# Mutating a minibinder against beta-crystallin B2

The target is beta-crystallin B2.

Target sequence: MASEHQMPASKQQPASPNIAIFEQENFQGRCHELSGACPNLKDAGVDKVGSILVHSGPWVGYEQASCKGEQFVFEKGEYPRWDSWTNSRRSDSITSLRPIKVVRAPRQPLPTRQTKDSQEHKIVLYENPSFTGKKIEIIDDDVPSFHAHGYQEKVSSVRVQSGTWVGYQYPGYRGYQYLFEKGDYKDSSEFGAQHPQIQSVRRIRDMQWHQRGAYHPSN

Starting binder sequence: GIDLEEINLEMDVEEMEELFREEFGDRHSEEEKQLFVSVLNIILYEIEYLSERKFERLLRNYPELAEDVRRFLRRLYYEVRRQYRERRRRQ

Structure prediction before any mutation:
């Protein structure tokens, strides 16, 4: 008779973000695990970033320290080489890294269809700073080409009502990546773009941090 | 010289930049190269639904493009369209 009631390890705390950084490709070499923001990987003893394994996330990596420079978005999964996380080939360095901020899901049952309380993920992208000019509104959809949807202008300001989004410089999710978390970006410097060009956008569909019993979003 | 007979319909951004450098060398700014890459990405991604009329409208949305770059993009558009249609016909 073993006591099946008690396993000495208490039930785990709710999962926190967790990412493993390997100094060589294909998850080889020295491994560094992080569970929170790292404003300078070199100061934390990470000499190189060769491959990345995201156990839970999502995360954003930055070319420079203190979350500056080119951005690289990491969702749960494997990134065995630099070209699995960059679409620009302009920078292959990651110097800082942080979890992506997500809004916790409300503790509600799955919504019924056709209620006023339905929640949708929405991003609005504007031609000019301060949310002026022509706009494209996106609700719960990935847009692989702004041009195909009649939006041919630059993007200089962005308003995220809900959801977490990645904008891309070119159609087909190519080029520089720009992370958009809930909130307002009144000009392109606030989302880190030197050239106000975004031609595709997708929503991050990682598993949100949930308390026990939360449901996964359908896809 | 530059032979457009076989365009890589899956070319990446680096290949597009190399194509620009092969055609124009140093004659244009980095900004002009970025505009070229933007238009070429649209051509490649949307070729299935990008009629001549829509393509010419696309070019008008980039008024800052130099005339020689516009001519090269037209050549690319027609060649990409030709090869896309050939690929579909074989399938």
């Amino acid at each position: 008779m073993a006591s099946e009631h008690q396993m000495p390890a208490s039930k785990q705390q709710p999962a926190s973000p967790n990412i493993a950084i390997f100094e060589q490709e294909n998850f080889q070499g020295r491994c560094h695990e992080l569970s929170g923001a790292c404003p300078n990987l070199k100061d934390a003893g990470v000499d190189k970033v060769g491959s990345i394994l995201v156990h839970s996330g999502p995360w954003v990596g930055y070319e420079q320290a203190s979350c500056k420079g080119e951005q690289f978005v990491f969702e749960k999964g494997e990134y065995p080489r630099w070209d699995s996380w960059t679409n620009s080939r302009r920078s292959d360095s990651i110097t800082s890294l942080r979890p992506i901020k997500v809004v916790r899901a409300p503790r509600q049952p799955l919504p019924t269809r056709q209620t006023k309380d339905s929640q949708e993920h929405k991003i609005v992208l504007y031609e000019n700073p301060s949310f002026t000019g022509k706009k494209i509104e996106i609700i719960d959809d990935d847009v692989p080409s702004f041009h195909a949807h009649g939006y041919q202008e630059k993007v200089s300001s962005v308003r995220v009502q809900s959801g977490t989004w990645v904008g891309y410089q070119y159609p087909g999710y190519r080029g520089y990546q720009y992370l958009f978390e809930k909130g307002d970006y009144k000009d392109s410097s606030e989302f880190g773009a030197q050239h106000p060009q975004i031609q595709s956008v997708r929503r991050i569909r990682d598993m949100q941090w949930h308390q026990r019993g939360a449901y996964h979003p359908s896809n | 010289g530059i032979d457009l007979e076989e365009i890589n319909l899956e070319m990446d951004v680096e290949e597009m930049e190399e194509l620009f450098r092969e055609e124009f060398g140093d004659r244009h700014s980095e900004e002009e190269k970025q505009l070229f890459v933007s238009v070429l990405n649209i051509i490649l991604y949307e070729i299935e639904y990008l009629s001549e009329r829509k393509f010419e409208r696309l070019l008008r949305n980039y008024p800052e493009l130099a005339e020689d770059v516009r001519r090269f993009l037209r050549r690319l558009y027609y060649e990409v369209r030709r090869q896309y249609r050939e690929r579909r016909r074989r399938q």

Nobody has measured binding here: every structure and outcome is a computed prediction.

## Trial 1: Glutamate in place of Ile42

Q: What does an acidic side chain do here in the binder's second helix?

A: Predicted binding is greatly improved, and this becomes the template, the design that mutations are made on. The starting binder has no reliable placement, whereas Glu42 hydrogen-bonds to target Ser145 and rests against target Pro171. Isoleucine's side chain cannot accept that bond, which may explain the gain.

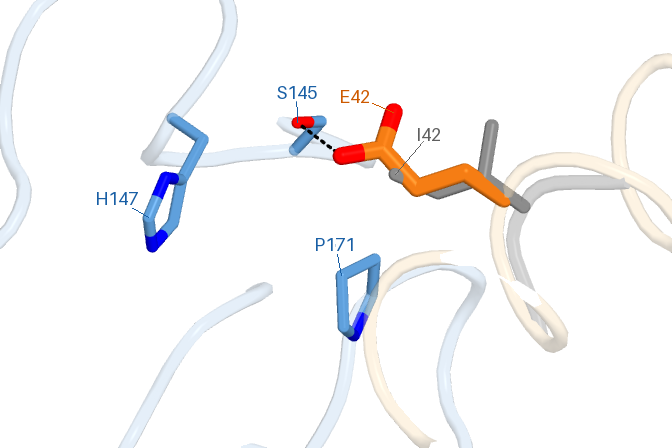
Glutamate (orange) in place of Ile42 (gray), with target Ser145, His147 and Pro171 (blue) and the old binder laid onto the new pose. Dashes in these pictures mark polar contacts in a single prediction; the text counts only contacts that most of the models share.

## Trial 2: Phenylalanine in place of Asn41

Q: How does an aromatic ring fare one position earlier?

A: It ranks far worse. Asn41 lies against target Arg174, and Phe41 also reaches target Tyr170 and Pro171. However, the binder shifts and its Tyr45 loses target Tyr173, so accommodating the ring may cost more than it brings.

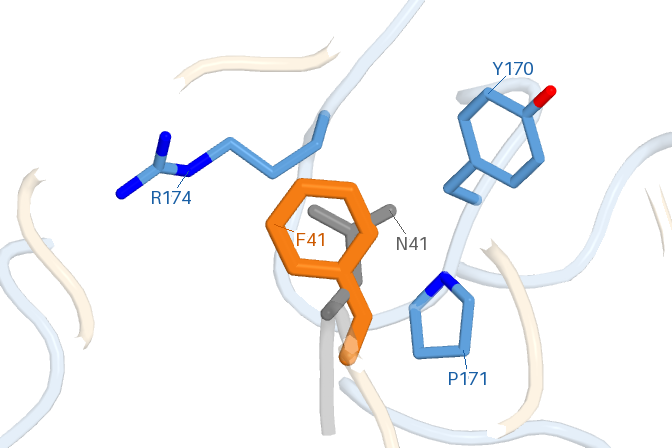
Phenylalanine in place of Asn41, beside target Tyr170, Pro171 and Arg174.

## Trial 3: Glycine in place of Asp12, leucine in place of Glu15, aspartate in place of Met16

Q: What comes of altering the first helix and the loop before it?

A: Predicted binding is sharply reduced, leaving no dependable pose. In the template, Asp12 meets target Asn87, Met16 grazes target Arg174, and Glu15 has no consistent partner. Any of the mutations could be responsible.

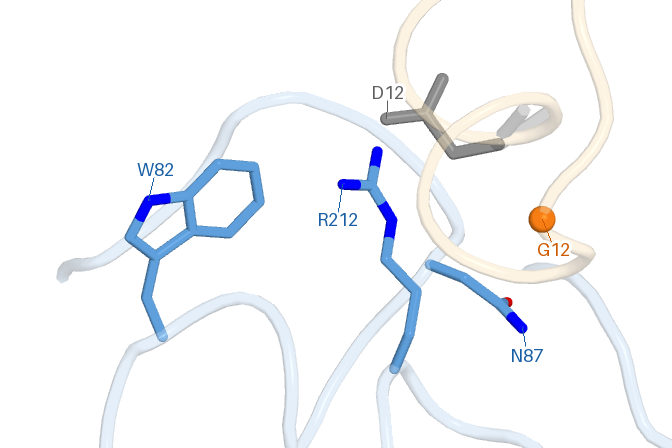
Glycine in place of Asp12, overlaid on the template's pose, with target Trp82, Asn87 and Arg212.

## Trial 4: Aspartate in place of Glu10, tyrosine in place of Ser38

Q: What about a shorter acid in the loop and a large ring in the second helix?

A: The pair ranks far worse, and its placement is uncertain. Binder Ser38 sits against target Pro171 and hydrogen-bonds to target Gln199, while Glu10 only brushes target Arg212. Tyrosine may crowd the serine's site, though its effect is not isolated.

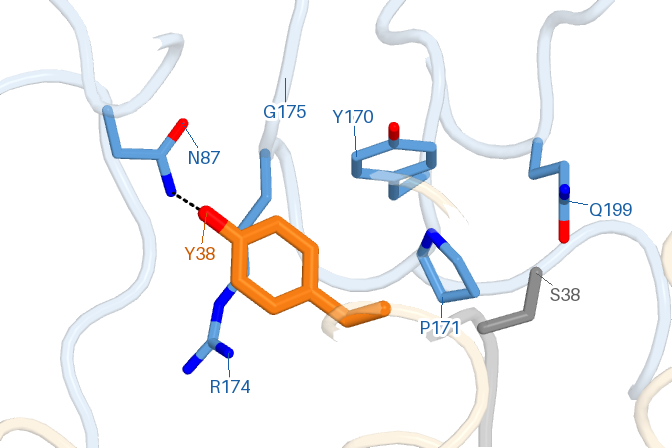
Tyrosine in place of Ser38, near target Tyr170, Pro171 and Gln199.

## Trial 5: Phenylalanine in place of Gln34

Q: Does a ring suit the early part of the second helix?

A: Predicted binding is greatly reduced. Gln34 lightly touches target Tyr170, His195 and Gln197, and the mutant has no settled pose. Such faint contacts do not explain the drop.

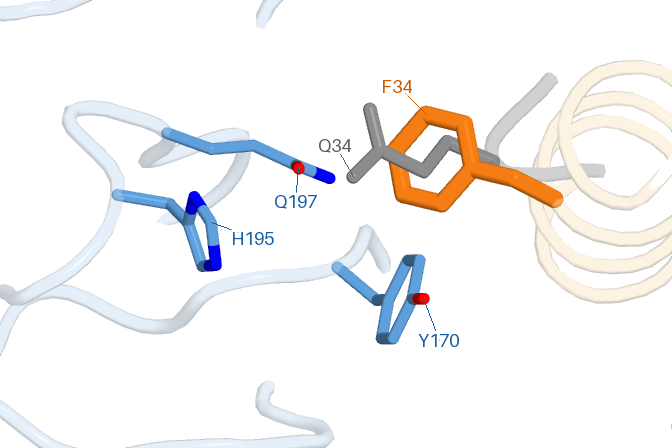
Phenylalanine in place of Gln34, with target Tyr170, His195 and Gln197.

## Trial 6: Valine in place of Tyr45

Q: What happens with a smaller side chain late in that helix?

A: The design ranks worse. Tyr45 covers target Pro144, Gly172 and Tyr173, whereas valine meets target Pro144 and Pro171. Binder Ser38 also loses its packing against Pro171. Valine probably lacks the reach to span this target loop.

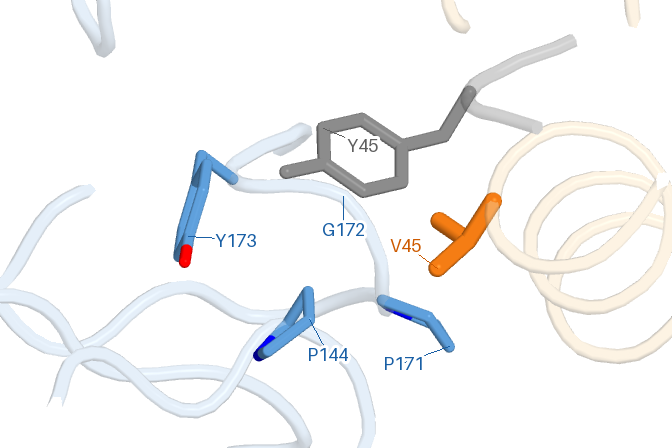
Valine in place of Tyr45, with target Pro144, Pro171, Gly172 and Tyr173.

## Trial 7: Threonine in place of Asp12, valine in place of Asn41

Q: How do branched side chains do in the loop and second helix?

A: They rank far worse, with no convincing pose. The original residues lie against target Asn87 and Arg174, respectively. Valine's modest helix-forming tendency could contribute, but the mutations cannot be separated.

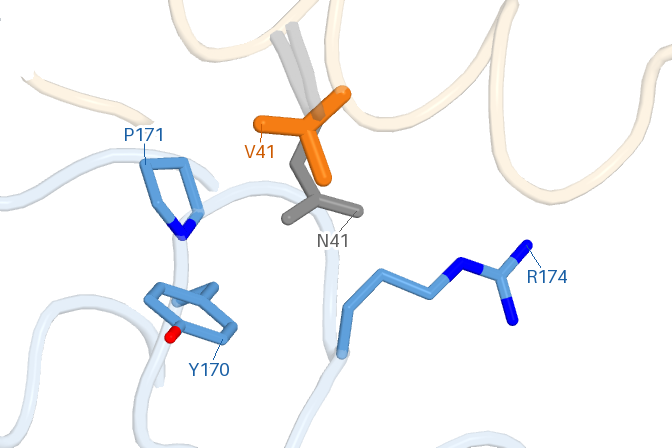
Valine in place of Asn41, near target Tyr170, Pro171 and Arg174.

## Trial 8: Isoleucine in place of Glu42, threonine in place of Asn61

Q: What if isoleucine returns alongside a mutation in the third helix?

A: Predicted binding is much reduced, and the placement becomes unreliable again. Removing Glu42's bond to target Ser145 is a likely cause, given trial 1. Binder Asn61, which has backbone hydrogen bonds with target His147 and Gln152, may matter too.

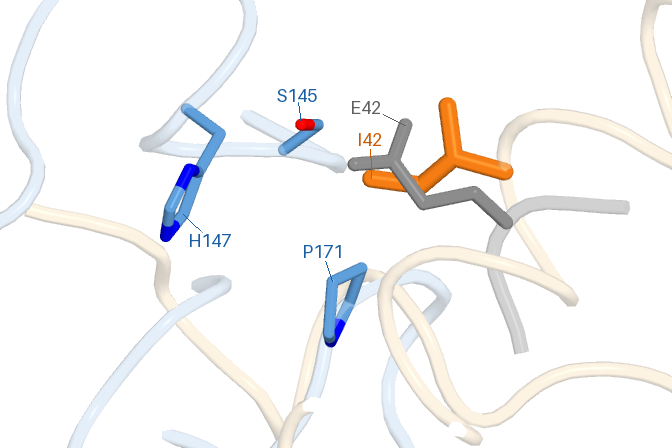
Isoleucine in place of Glu42, overlaid on the template's pose, with target Ser145, His147 and Pro171.

## Trial 9: Methionine in place of Ser38, tyrosine in place of Asn61

Q: What does extra bulk do in the second and third helices?

A: This variant ranks far worse and cannot be placed with confidence. Methionine lacks the hydroxyl that Ser38 can offer target Gln199, and tyrosine may disturb the fit near target His147. Either could account for the loss.

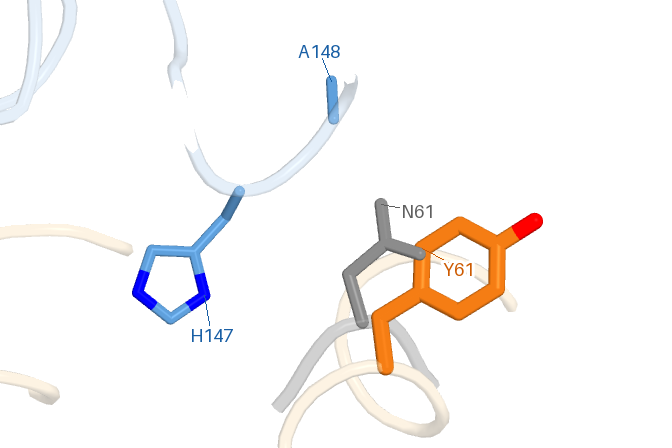
Tyrosine in place of Asn61, overlaid on the template's pose, with target His147 and Ala148.

## Trial 10: Serine in place of Glu17, threonine in place of Glu42, alanine in place of Tyr45

Q: How does trimming side chains in the first two helices play out?

A: Predicted binding is heavily reduced, and no clear pose emerges. Glu17 only skims target Tyr170, so the likelier causes are shortening Glu42, the partner of target Ser145, and removing Tyr45's broad ring.

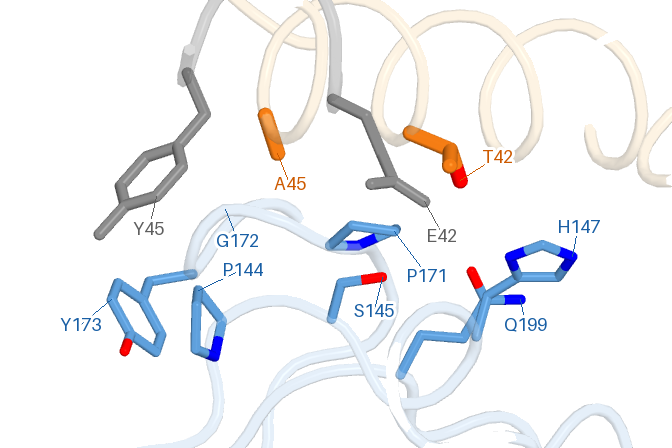
Alanine in place of Tyr45 and threonine in place of Glu42, with target Pro144, Ser145, Pro171 and Tyr173.

## Trial 11: Phenylalanine in place of Gln34, leucine in place of Phe72

Q: What happens when the ring at 34 comes with a mutation in the fourth helix?

A: The pair ranks better and becomes the template. Where Gln34 made glancing contacts, Phe34 packs against target Tyr170, Gln197 and Gln199. Binder Glu14 gains a backbone hydrogen bond with target Ser88, while Ser38 loses its bond to target Gln199.

Phe34 alone ranked far worse in trial 5, so Leu72 makes the difference in this pairing. Neither residue at 72 has a steady target contact, which suggests an effect on the binder's internal packing.

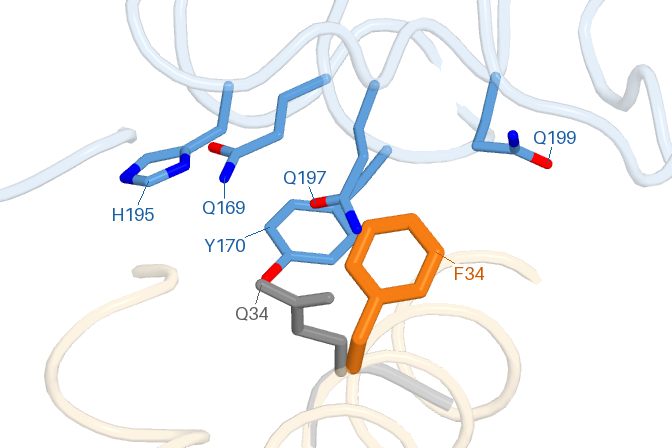
Phenylalanine in place of Gln34, with target Tyr170, Gln197 and Gln199.

## Trial 12: Glutamate in place of Met11, tyrosine in place of Glu14

Q: How do a new acid and a ring fare around the start of the first helix?

A: Predicted binding is strongly reduced. Binder position 11 keeps its backbone hydrogen bond to target Arg174. Glu14 bonds to target Ser88 and leans on target Arg89, but Tyr14 merely grazes target Asn87 and Ser88. New contacts with target Gly175 and Tyr170 apparently do not compensate.

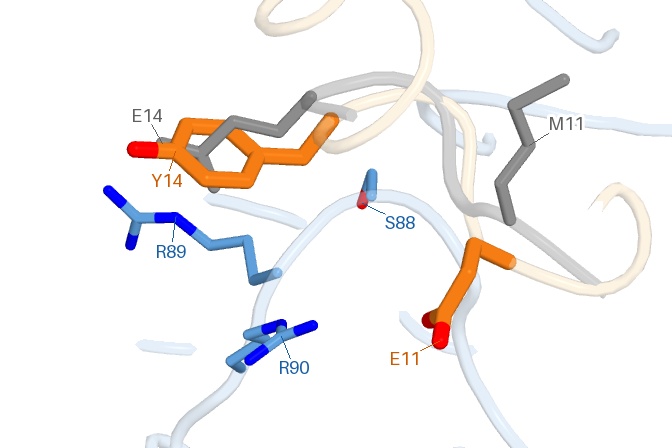
Tyrosine in place of Glu14 and glutamate in place of Met11, with target Ser88, Arg89 and Arg90.

## Trial 13: Serine in place of Asn41, threonine in place of Glu42, alanine in place of Tyr45

Q: What follows from smaller side chains along the second helix?

A: The result ranks worse, and the pose moves. Ser41 meets target Pro171, giving up Asn41's contacts with target Tyr170 and Arg174. Thr42 still hydrogen-bonds to target Ser145, but Ala45 scarcely reaches target Pro144 and Gly172. New salt bridges from binder Asp12 and Glu14 to target Arg89 may soften the loss.

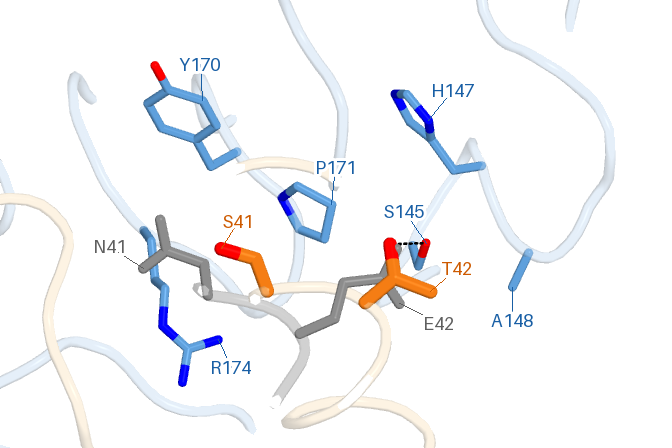
Threonine in place of Glu42 and serine in place of Asn41, with target Ser145, Tyr170, Pro171 and Arg174.

## Trial 14: Asparagine in place of Ser38

Q: What does a slightly larger polar residue do midway along this helix?

A: Predicted binding is greatly reduced. Both side chains rest on target Pro171, so the contacts leave the result unexplained, though space may be tight.

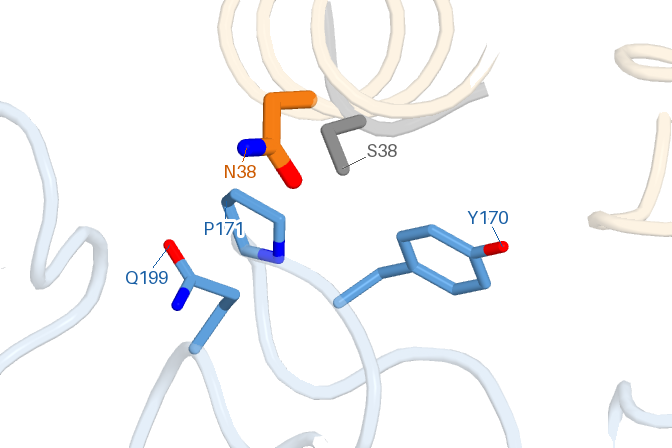
Asparagine in place of Ser38, with target Tyr170, Pro171 and Gln199.

## Trial 15: Aspartate in place of Glu14, phenylalanine in place of Asn41, histidine in place of Tyr49

Q: How does the ring at 41 fare alongside mutations in the first helix and a loop?

A: Predicted binding is improved, and all three mutations join the template. Phe41 keeps Asn41's packing against target Tyr170 and Arg174, without the hydrogen bond to the arginine. Asp14 only brushes target Ser88, losing Glu14's backbone bond, and neither residue at 49 has a consistent target partner.

These contacts do not account for the gain. Since Phe41 ranked far worse in trial 2, its value seems to depend on the rest of the binder.

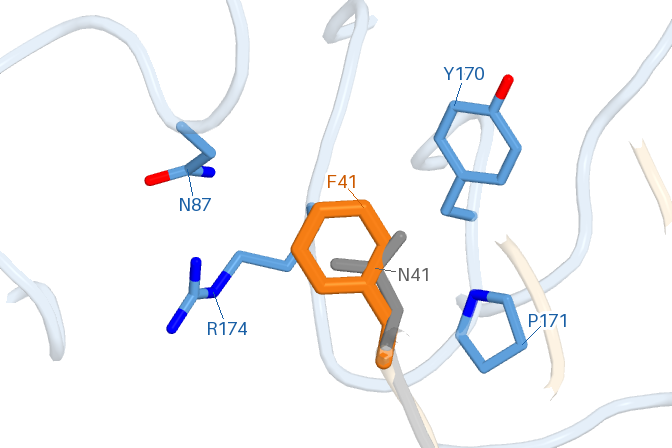
Phenylalanine in place of Asn41, with target Asn87, Tyr170, Pro171 and Arg174.

## Trial 16: Tyrosine in place of Val13, methionine in place of Phe34

Q: What if the first helix gains a ring and the second gives one up?

A: The design ranks far worse. Tyr13 keeps valine's contact with target Tyr170 and adds target Tyr176. Met34 holds target Gln197 but loses Tyr170 and Gln199, a plausible cause that this trial does not isolate.

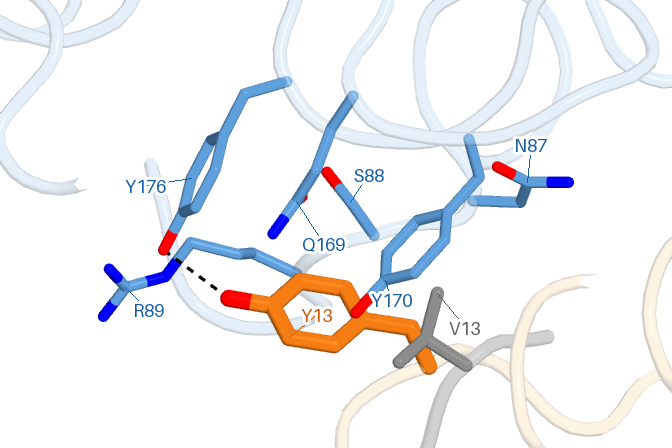
Tyrosine in place of Val13, near target Ser88, Tyr170 and Tyr176.

## The final design

The best design comes from trial 15. It ranks far better than the start and has a confidently predicted interface. Its new residues are Asp14, Phe34, Phe41, Glu42, His49 and Leu72.

Final sequence: GIDLEEINLEMDVDEMEELFREEFGDRHSEEEKFLFVSVLFEILYEIEHLSERKFERLLRNYPELAEDVRRLLRRLYYEVRRQYRERRRRQ

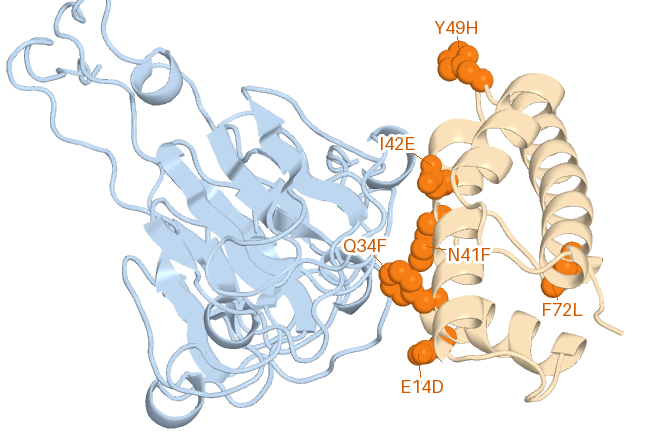
The final complex, with the target pale blue, the binder pale orange and the mutated side chains as orange spheres.

## What this target wants from a binder

The predictions favor a helix laid along the target loop from Tyr170 to Arg174. The clearest preference is for glutamate at binder position 42, hydrogen-bonding to target Ser145. Nearby, they favor a small serine at 38 against target Pro171 and a broad tyrosine at 45 across target Pro144, Gly172 and Tyr173.

Target Tyr170 gathers the binder's nonpolar Val13, Phe34, Val37 and Phe41, although both phenylalanines are favored only in combination with other mutations. Binder Asn61 and Tyr62 extend the interface to target His147, with Asn61 also making a backbone hydrogen bond to target Gln152.

The predictions argue against isoleucine at 42, enlarging Ser38 or shrinking Tyr45. They also caution against judging a ring by its added contacts alone, because even a residue away from the interface can change how it ranks.